Client: The target is a Gammaproteobacteria protein containing a type I restriction-modification DNA specificity domain.

Target sequence: MQLKQGCLHRSKKTSGQQNLTIELCKKLPLPLPSIPEQKKIAQILSTWDQAITATERLLENSQQRKKGLMQQLLTGQKRLPGFEGEWEEFLIAELEDKGWLKLGRGKVISKKDIENKPGQYPIYSSSVKNDGLMGAYGEFMFDEELISWSVDGGGNFFYRPKHKFSVTNVSGYMRLDIDRLSYKFLAEQLAYLHERQAFNYQTKAHPSVIRKLYRVKIPSLREQQKIAQVLAVTDAEVAANQVRLECLKEEKKALMHQLLTGKRRVQVETEAA

My starting binder, a 64-residue minibinder: MSEEAKEIVRILLKHYRSAKKAFEELLEFKKPKLPPEQYEALKKRIEKILSEVRKFIKEFIKEN

Co-folded model of the target and the binder:
Amino acid sequence: MQLKQGCLHRSKKTSGQQNLTIELCKKLPLPLPSIPEQKKIAQILSTWDQAITATERLLENSQQRKKGLMQQLLTGQKRLPGFEGEWEEFLIAELEDKGWLKLGRGKVISKKDIENKPGQYPIYSSSVKNDGLMGAYGEFMFDEELISWSVDGGGNFFYRPKHKFSVTNVSGYMRLDIDRLSYKFLAEQLAYLHERQAFNYQTKAHPSVIRKLYRVKIPSLREQQKIAQVLAVTDAEVAANQVRLECLKEEKKALMHQLLTGKRRVQVETEAA
Amino acid sequence: MSEEAKEIVRILLKHYRSAKKAFEELLEFKKPKLPPEQYEALKKRIEKILSEVRKFIKEFIKEN
């Protein structure tokens, strides 16, 4: 006979057989709380679900606000006060030929390399999830600001603030002449252009492909830096909502485990019964 | 300041206030869950982020 809700509804097993089954099945189902406790637990979890849903809406709203500003500011459609003149267009190849950027590829980093040199320095790869974060280990290729992109993962572009990290051989990277180009501005503009590009996933985004595929529009360095600063304000909002949402989900999971295992008892309101 | 600058300032302040509220709610959730030294480190990092955003907005207003 399978376990039923009958732990609260009077299981039909004999007491001796129930005890033996419990001892032999080390992974028994969690004990069911009383009916009043179940109702209070459901109310608590519902309140947490409402907070999670509200925070998901705030995150979505902040992402939409950022996208709106990106469309206006990264195209030159709307100019910040004090800036005029035409933006100059360049193919990525032209910027590299001028010496304003240099394309490269990451290194092969095997699972054995990671196991042999444990550590906390991030490794980025071609995944679109979690900004490409694949793992960590005890070496780093860079301790600098950078742009990276996915060679195998459809060519997404990422801004990398200064920190110690590596990228794998399925990622490319750009080094910029910071006297000419802003990392944050160009990373955001390339990400914007990529989203609108009908990129062929069967064609890998090798440096030679990137060189010829993307045509960027570049204002003065001062304008690039101001636009990047505006977008960084929107990034702070998006990041705040993302972190809050993750914390709410983790707290709900921990609370649910404690309540359903009996490690934490709910206080049921005083009943006149 | 120009109408364009006023609109940008309004947008930046909206983003700042939204980020500040979300970070304050994060700190409220974390306070009973973290050791005091870890909580204070998190709080200082968040205050630094918010302060840098405020500084940028104030400088933008002065320049325009």

Where does it sit?

Consultant: Its two helices lie along a mostly helical site, running from the target's L80 and P81 loop past V233 and E237 to W48 and E251. All structures and outcomes here are computed, not measured.

Client: The first trial combines K33R, F56V and E63K. Do these mutations do anything to binding?

Consultant: Yes, they weaken predicted binding, and no reliable pose emerges. Originally, binder F56 rests against target Q229, V230 and V233, while K33 and E63 form salt bridges with target E251 and K226. Valine offers less surface, and lysine at 63 would face a like charge, but the effects cannot be separated.

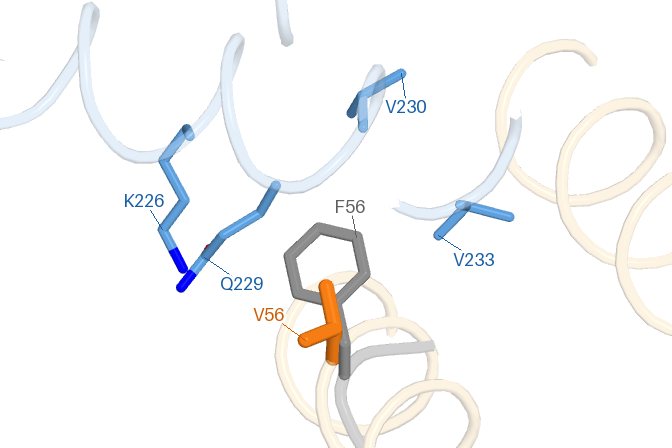
F56V overlaid on the earlier pose near target K226, Q229, V230 and V233, with the old side chain gray, the new orange and target residues blue. Only one of the repeated predictions is pictured each time, with dashes for its possible hydrogen bonds; the text follows the consensus of the predictions, so the two can differ.

Client: Is the K33E, F60E variant a poorer binder than the parent sequence, meaning the best design so far?

Consultant: Yes, it is predicted to be poorer, and its placement is uncertain. K33E puts an acid where lysine pairs with target E251, and F60E replaces a ring lying against target P81 with a charge. Either could hurt.

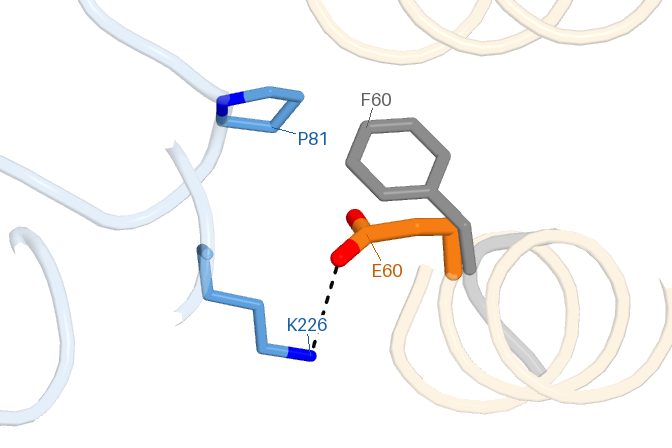
F60E with target P81 and K226.

Client: Do K30M, K33R and E63D make the binder stick better?

Consultant: No, predicted binding gets worse, with no dependable pose. In the parent sequence, K30 touches target C247, and K33 and E63 pair with target E251 and K226. The latter two mutations preserve charge, so altered reach may matter, but the cause is unclear.

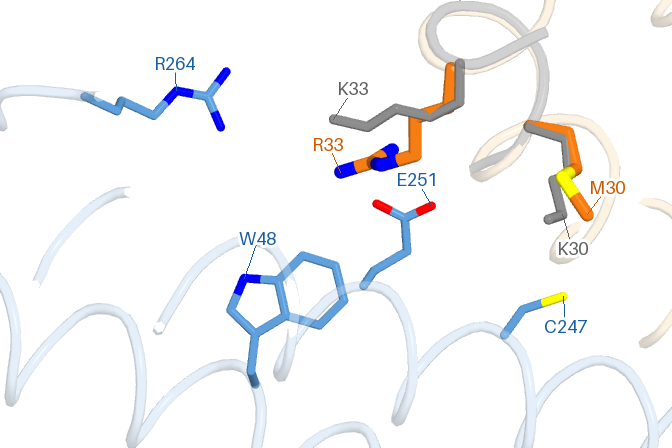
K30M and K33R overlaid on the earlier pose near target W48, C247, E251 and R264.

Client: Does S18N do anything to binding?

Consultant: Yes, it greatly strengthens predicted binding and enters the parent sequence. Serine and asparagine, on the binder's first helix, both touch target E237 and hydrogen-bond to it. The longer amide may meet the carboxylate more comfortably, though the unchanged contacts do not explain so large a gain.

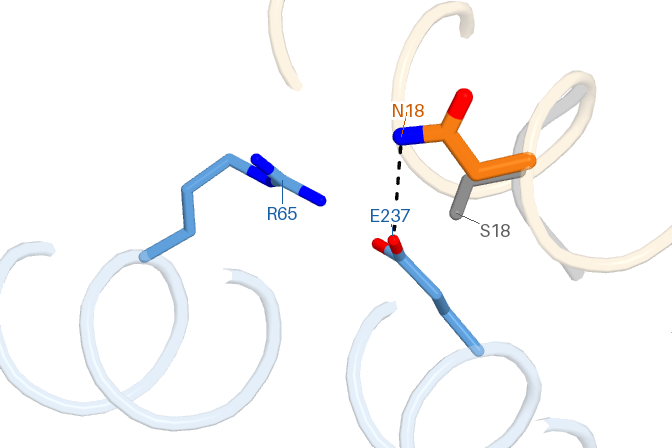
S18N with target R65 and E237.

Client: Is the I8L variant a poorer binder than the parent sequence?

Consultant: No, it is predicted to be equivalent, so I8 stays. Isoleucine sits against target L80, whereas leucine only grazes L69, L80 and V230. Binder H15 gains contact with target V233 while F60 loses target L80, perhaps an even trade.

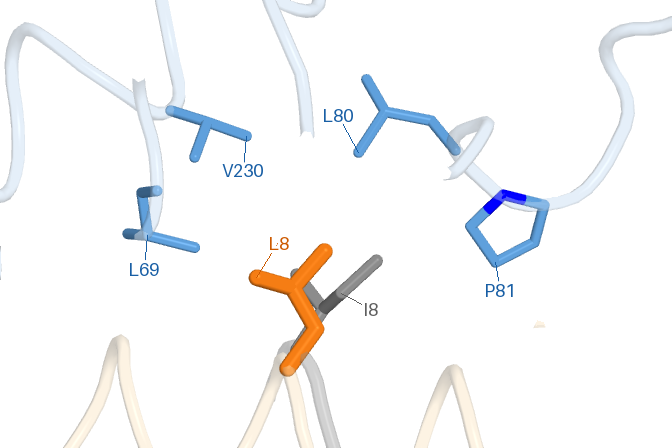
I8L with target L69, L80, P81 and V230.

Client: Do S2I and I8G make it stick better?

Consultant: No, predicted binding is far worse, without a trustworthy pose. Binder S2 only brushes target P81, but I8 leans on target L80. Glycine removes that nonpolar side chain and tends to loosen helices, making it the likelier cause, though it is not tested alone.

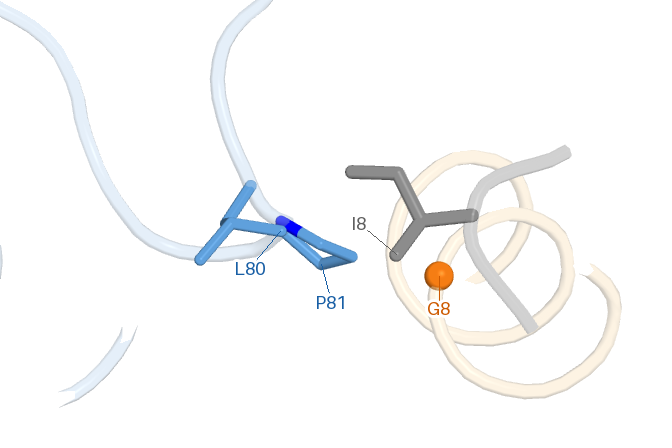
I8G with target L80 and P81.

Client: Does E25D do anything to binding at all?

Consultant: Not really, it is neutral in the predictions, and E25 stays. The shorter aspartate still touches target R244 but loses the salt bridge, suggesting that this pairing adds little.

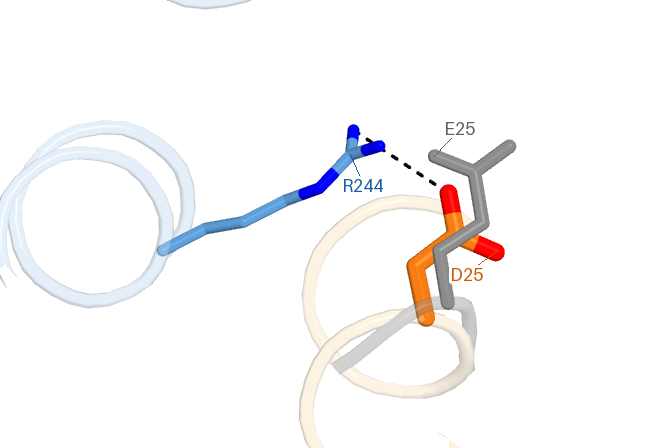
E25D with target R244.

Client: Is the I8M, K44E variant a poorer binder than the parent sequence?

Consultant: No, it is predicted to be better, and both mutations carry forward. Methionine keeps the contact with target L80, and its flexibility may suit that nonpolar patch. Position 44, on the binder's second helix, has no lasting target contact either way. H15 and F60 shift as they do with the neutral I8L, so the contacts leave the credit unsettled.

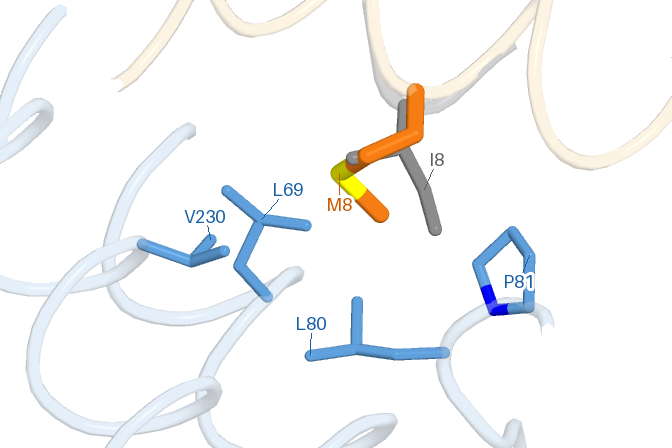
I8M with target L69, L80, P81 and V230.

Client: Do K14S, L26V and F29L make it stick better?

Consultant: Yes, they improve predicted binding, and all join the parent sequence. K14S replaces a positive charge beside target R65 with a hydrogen bond to it. V26 keeps target V243 and C247 and adds R244, while L29 keeps target W48 and trades E251 for L248. Binder K30 and K33 gain salt bridges to target E250 and E251, although I11 loses its hold on target L69. Less repulsion and a closer fit may both contribute.

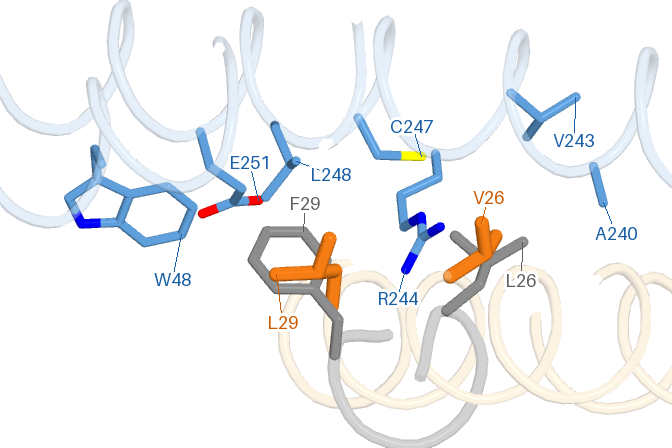
F29L and L26V with target W48, V243, R244, C247, L248 and E251.

Client: Do E25K and E63R do anything to binding?

Consultant: Not really, the prediction is about level, and neither is kept. The salt bridges to target R244 and K226 both vanish. K25 still touches R244, while R63 has no persistent partner. Both bridges appear dispensable in this design.

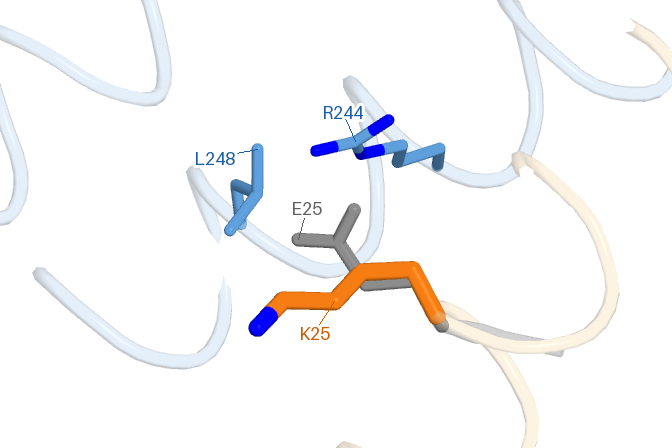
E25K with target R244 and L248.

Client: Is the A19K, F56A variant a poorer binder than the parent sequence?

Consultant: Yes, it is predicted to be far poorer, with no credible pose. Binder A19 nestles against target A236 and E237, where lysine may not fit. F56A removes the ring covering target Q229, V230 and V233. Both trials that shrink F56 fare badly, but each includes other mutations.

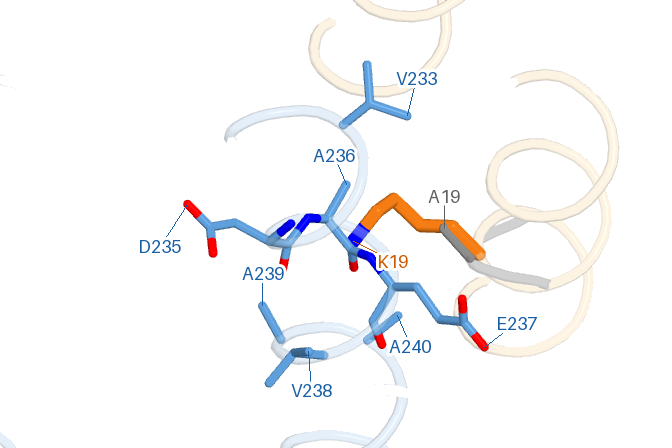
A19K overlaid on the earlier pose near target V233, A236, E237 and A240.

Client: Do A22Y, F23I and E63Q make it stick better?

Consultant: No, they make predicted binding worse. Y22 spreads beyond target A240 to L58, E237, N241 and R244, I23 still meets A240, and Q63 hydrogen-bonds to target K226 in place of the salt bridge. Binder H15 gains a hydrogen bond to target R65, but L29 and K33 lose their packing against target W48 and E251. The bulky tyrosine may be prying that end of the helix away.

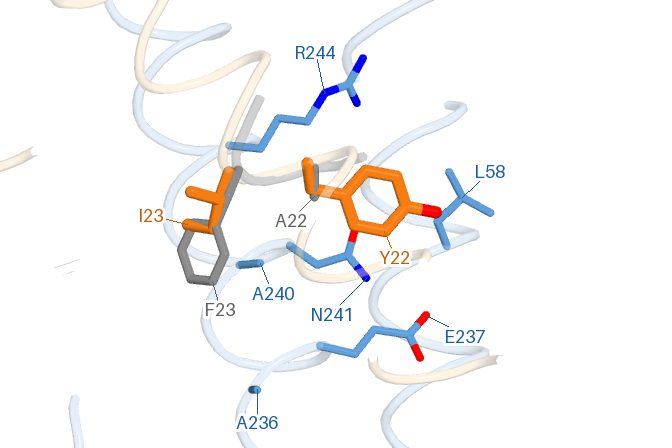
A22Y and F23I with target L58, E237, A240, N241 and R244.

Client: Does E25D do anything in the current parent sequence?

Consultant: Not really, it is again predicted to be neutral, and E25 stays. This time aspartate retains both the contact and the salt bridge with target R244. The outcome is the same with or without that bridge.

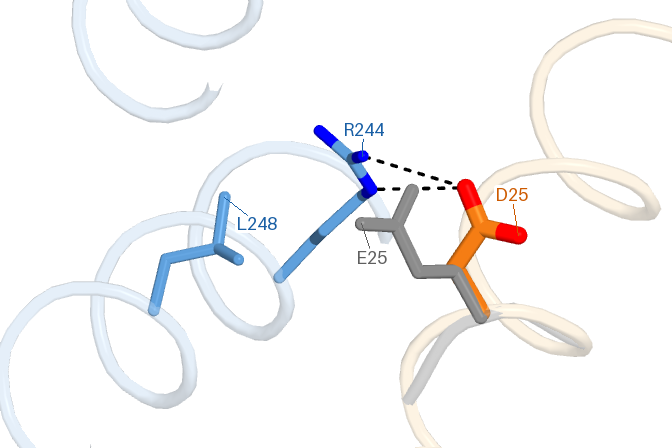
E25D with target R244 and L248.

Client: Is the E28K, K30R, R45K variant a poorer binder than the parent sequence?

Consultant: No, it is an equivalent binder in the predictions and is not adopted. Arginine at 30 does what lysine does, touching target C247 and pairing with E250. Binder positions 28 and 45 make no consistent target contact before or after. H15 gains a hydrogen bond to target R65 without evident benefit.

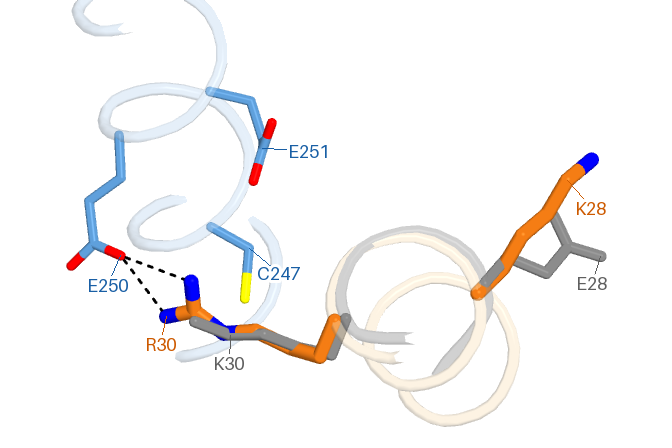
K30R and E28K with target C247, E250 and E251.

Client: Does I11V make it stick better?

Consultant: No, predicted binding stays roughly where it is, so I11 remains. Both side chains merely skim target R65 and L69, so one carbon fewer probably matters little.

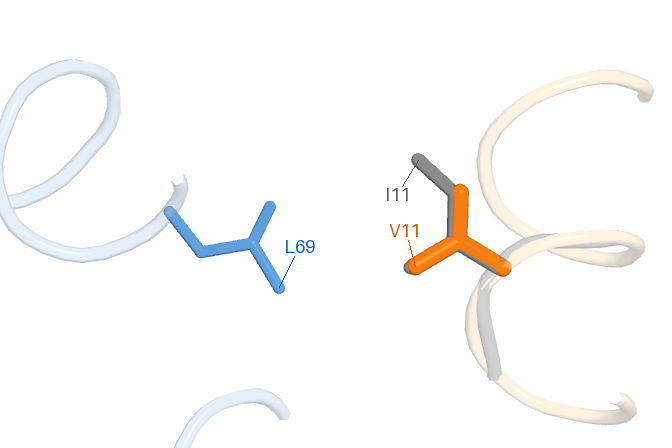
I11V with target L69.

Client: Do N18T, K33R and V53A do anything to binding?

Consultant: Not really, together they are predicted to be neutral and are not kept. T18 touches target E237 without the hydrogen bond, R33 keeps the salt bridge to target E251 but not the packing, and A53 hardly reaches target V233. Binder I49 gains target A236, while L29 loses target W48 and F56 loses V233. The contacts do not explain this tolerance, but the hydrogen bond from 18 seems nonessential here.

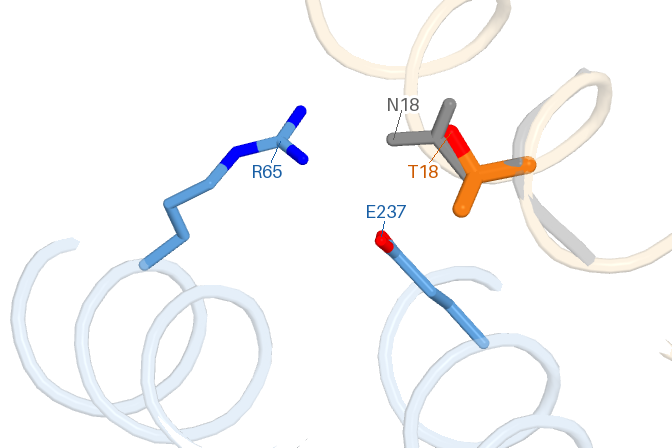
N18T with target R65 and E237.

Client: Is the E4F, A5G, L29Q variant a poorer binder than the parent sequence?

Consultant: No, it is predicted to be equivalent, so nothing carries forward. Binder position 4 goes from grazing target P81 to resting on L73, K78 and R79, while G5 largely gives up P81. Q29 leaves target W48 and L248, touches C247 and E251, and hydrogen-bonds to R244 and the C247 backbone. Binder M8 and I11 gain target L69, and F60 gains L80. Gains and losses may cancel.

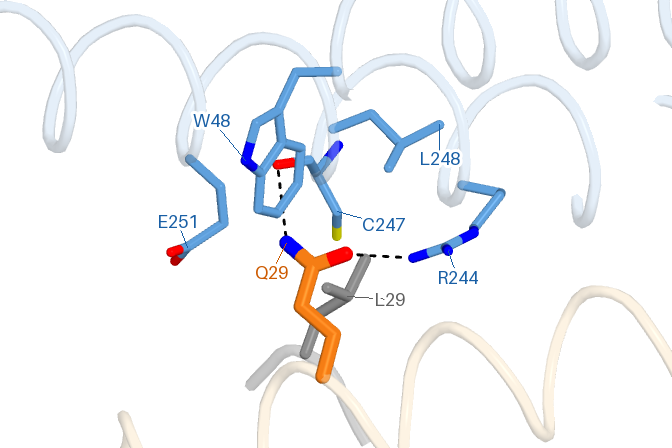
L29Q with target W48, R244, C247, L248 and E251.

Client: Which design is best overall?

Consultant: The one carrying I8M, K14S, S18N, L26V, F29L and K44E. Its modelled interface is confident, and it is predicted to bind far better than the starting design.

Its sequence: MSEEAKEMVRILLSHYRNAKKAFEEVLELKKPKLPPEQYEALKERIEKILSEVRKFIKEFIKEN

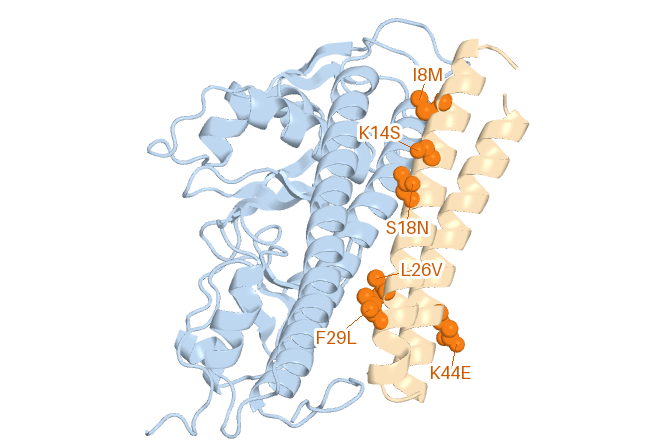
The whole final complex, with the target pale blue, the binder pale orange and side chains that differ from the start as orange spheres.

Client: What does this target want from a binder?

Consultant: The predictions favor nonpolar cover for target L80, P81, V230 and V233, supplied by binder M8, L12, F56 and F60. In the middle, they favor H15 and N18 at target E237, with asparagine over serine the clearest single gain, and small alanines at 19 and 22 against target A236 and A240. An uncharged S14 beside target R65 and compact V26 and L29 near target V243, W48 and L248 are favored as a group. Positive residues at 30 and 33 complement target E250 and E251.

Binder positions 11 and 25 look tolerant, as does 63 in the improved design. The predictions discourage glycine at 8, bulk at 19 or 22, small residues at 56 and acids at 33 or 60, though each of those warnings comes from combined mutations.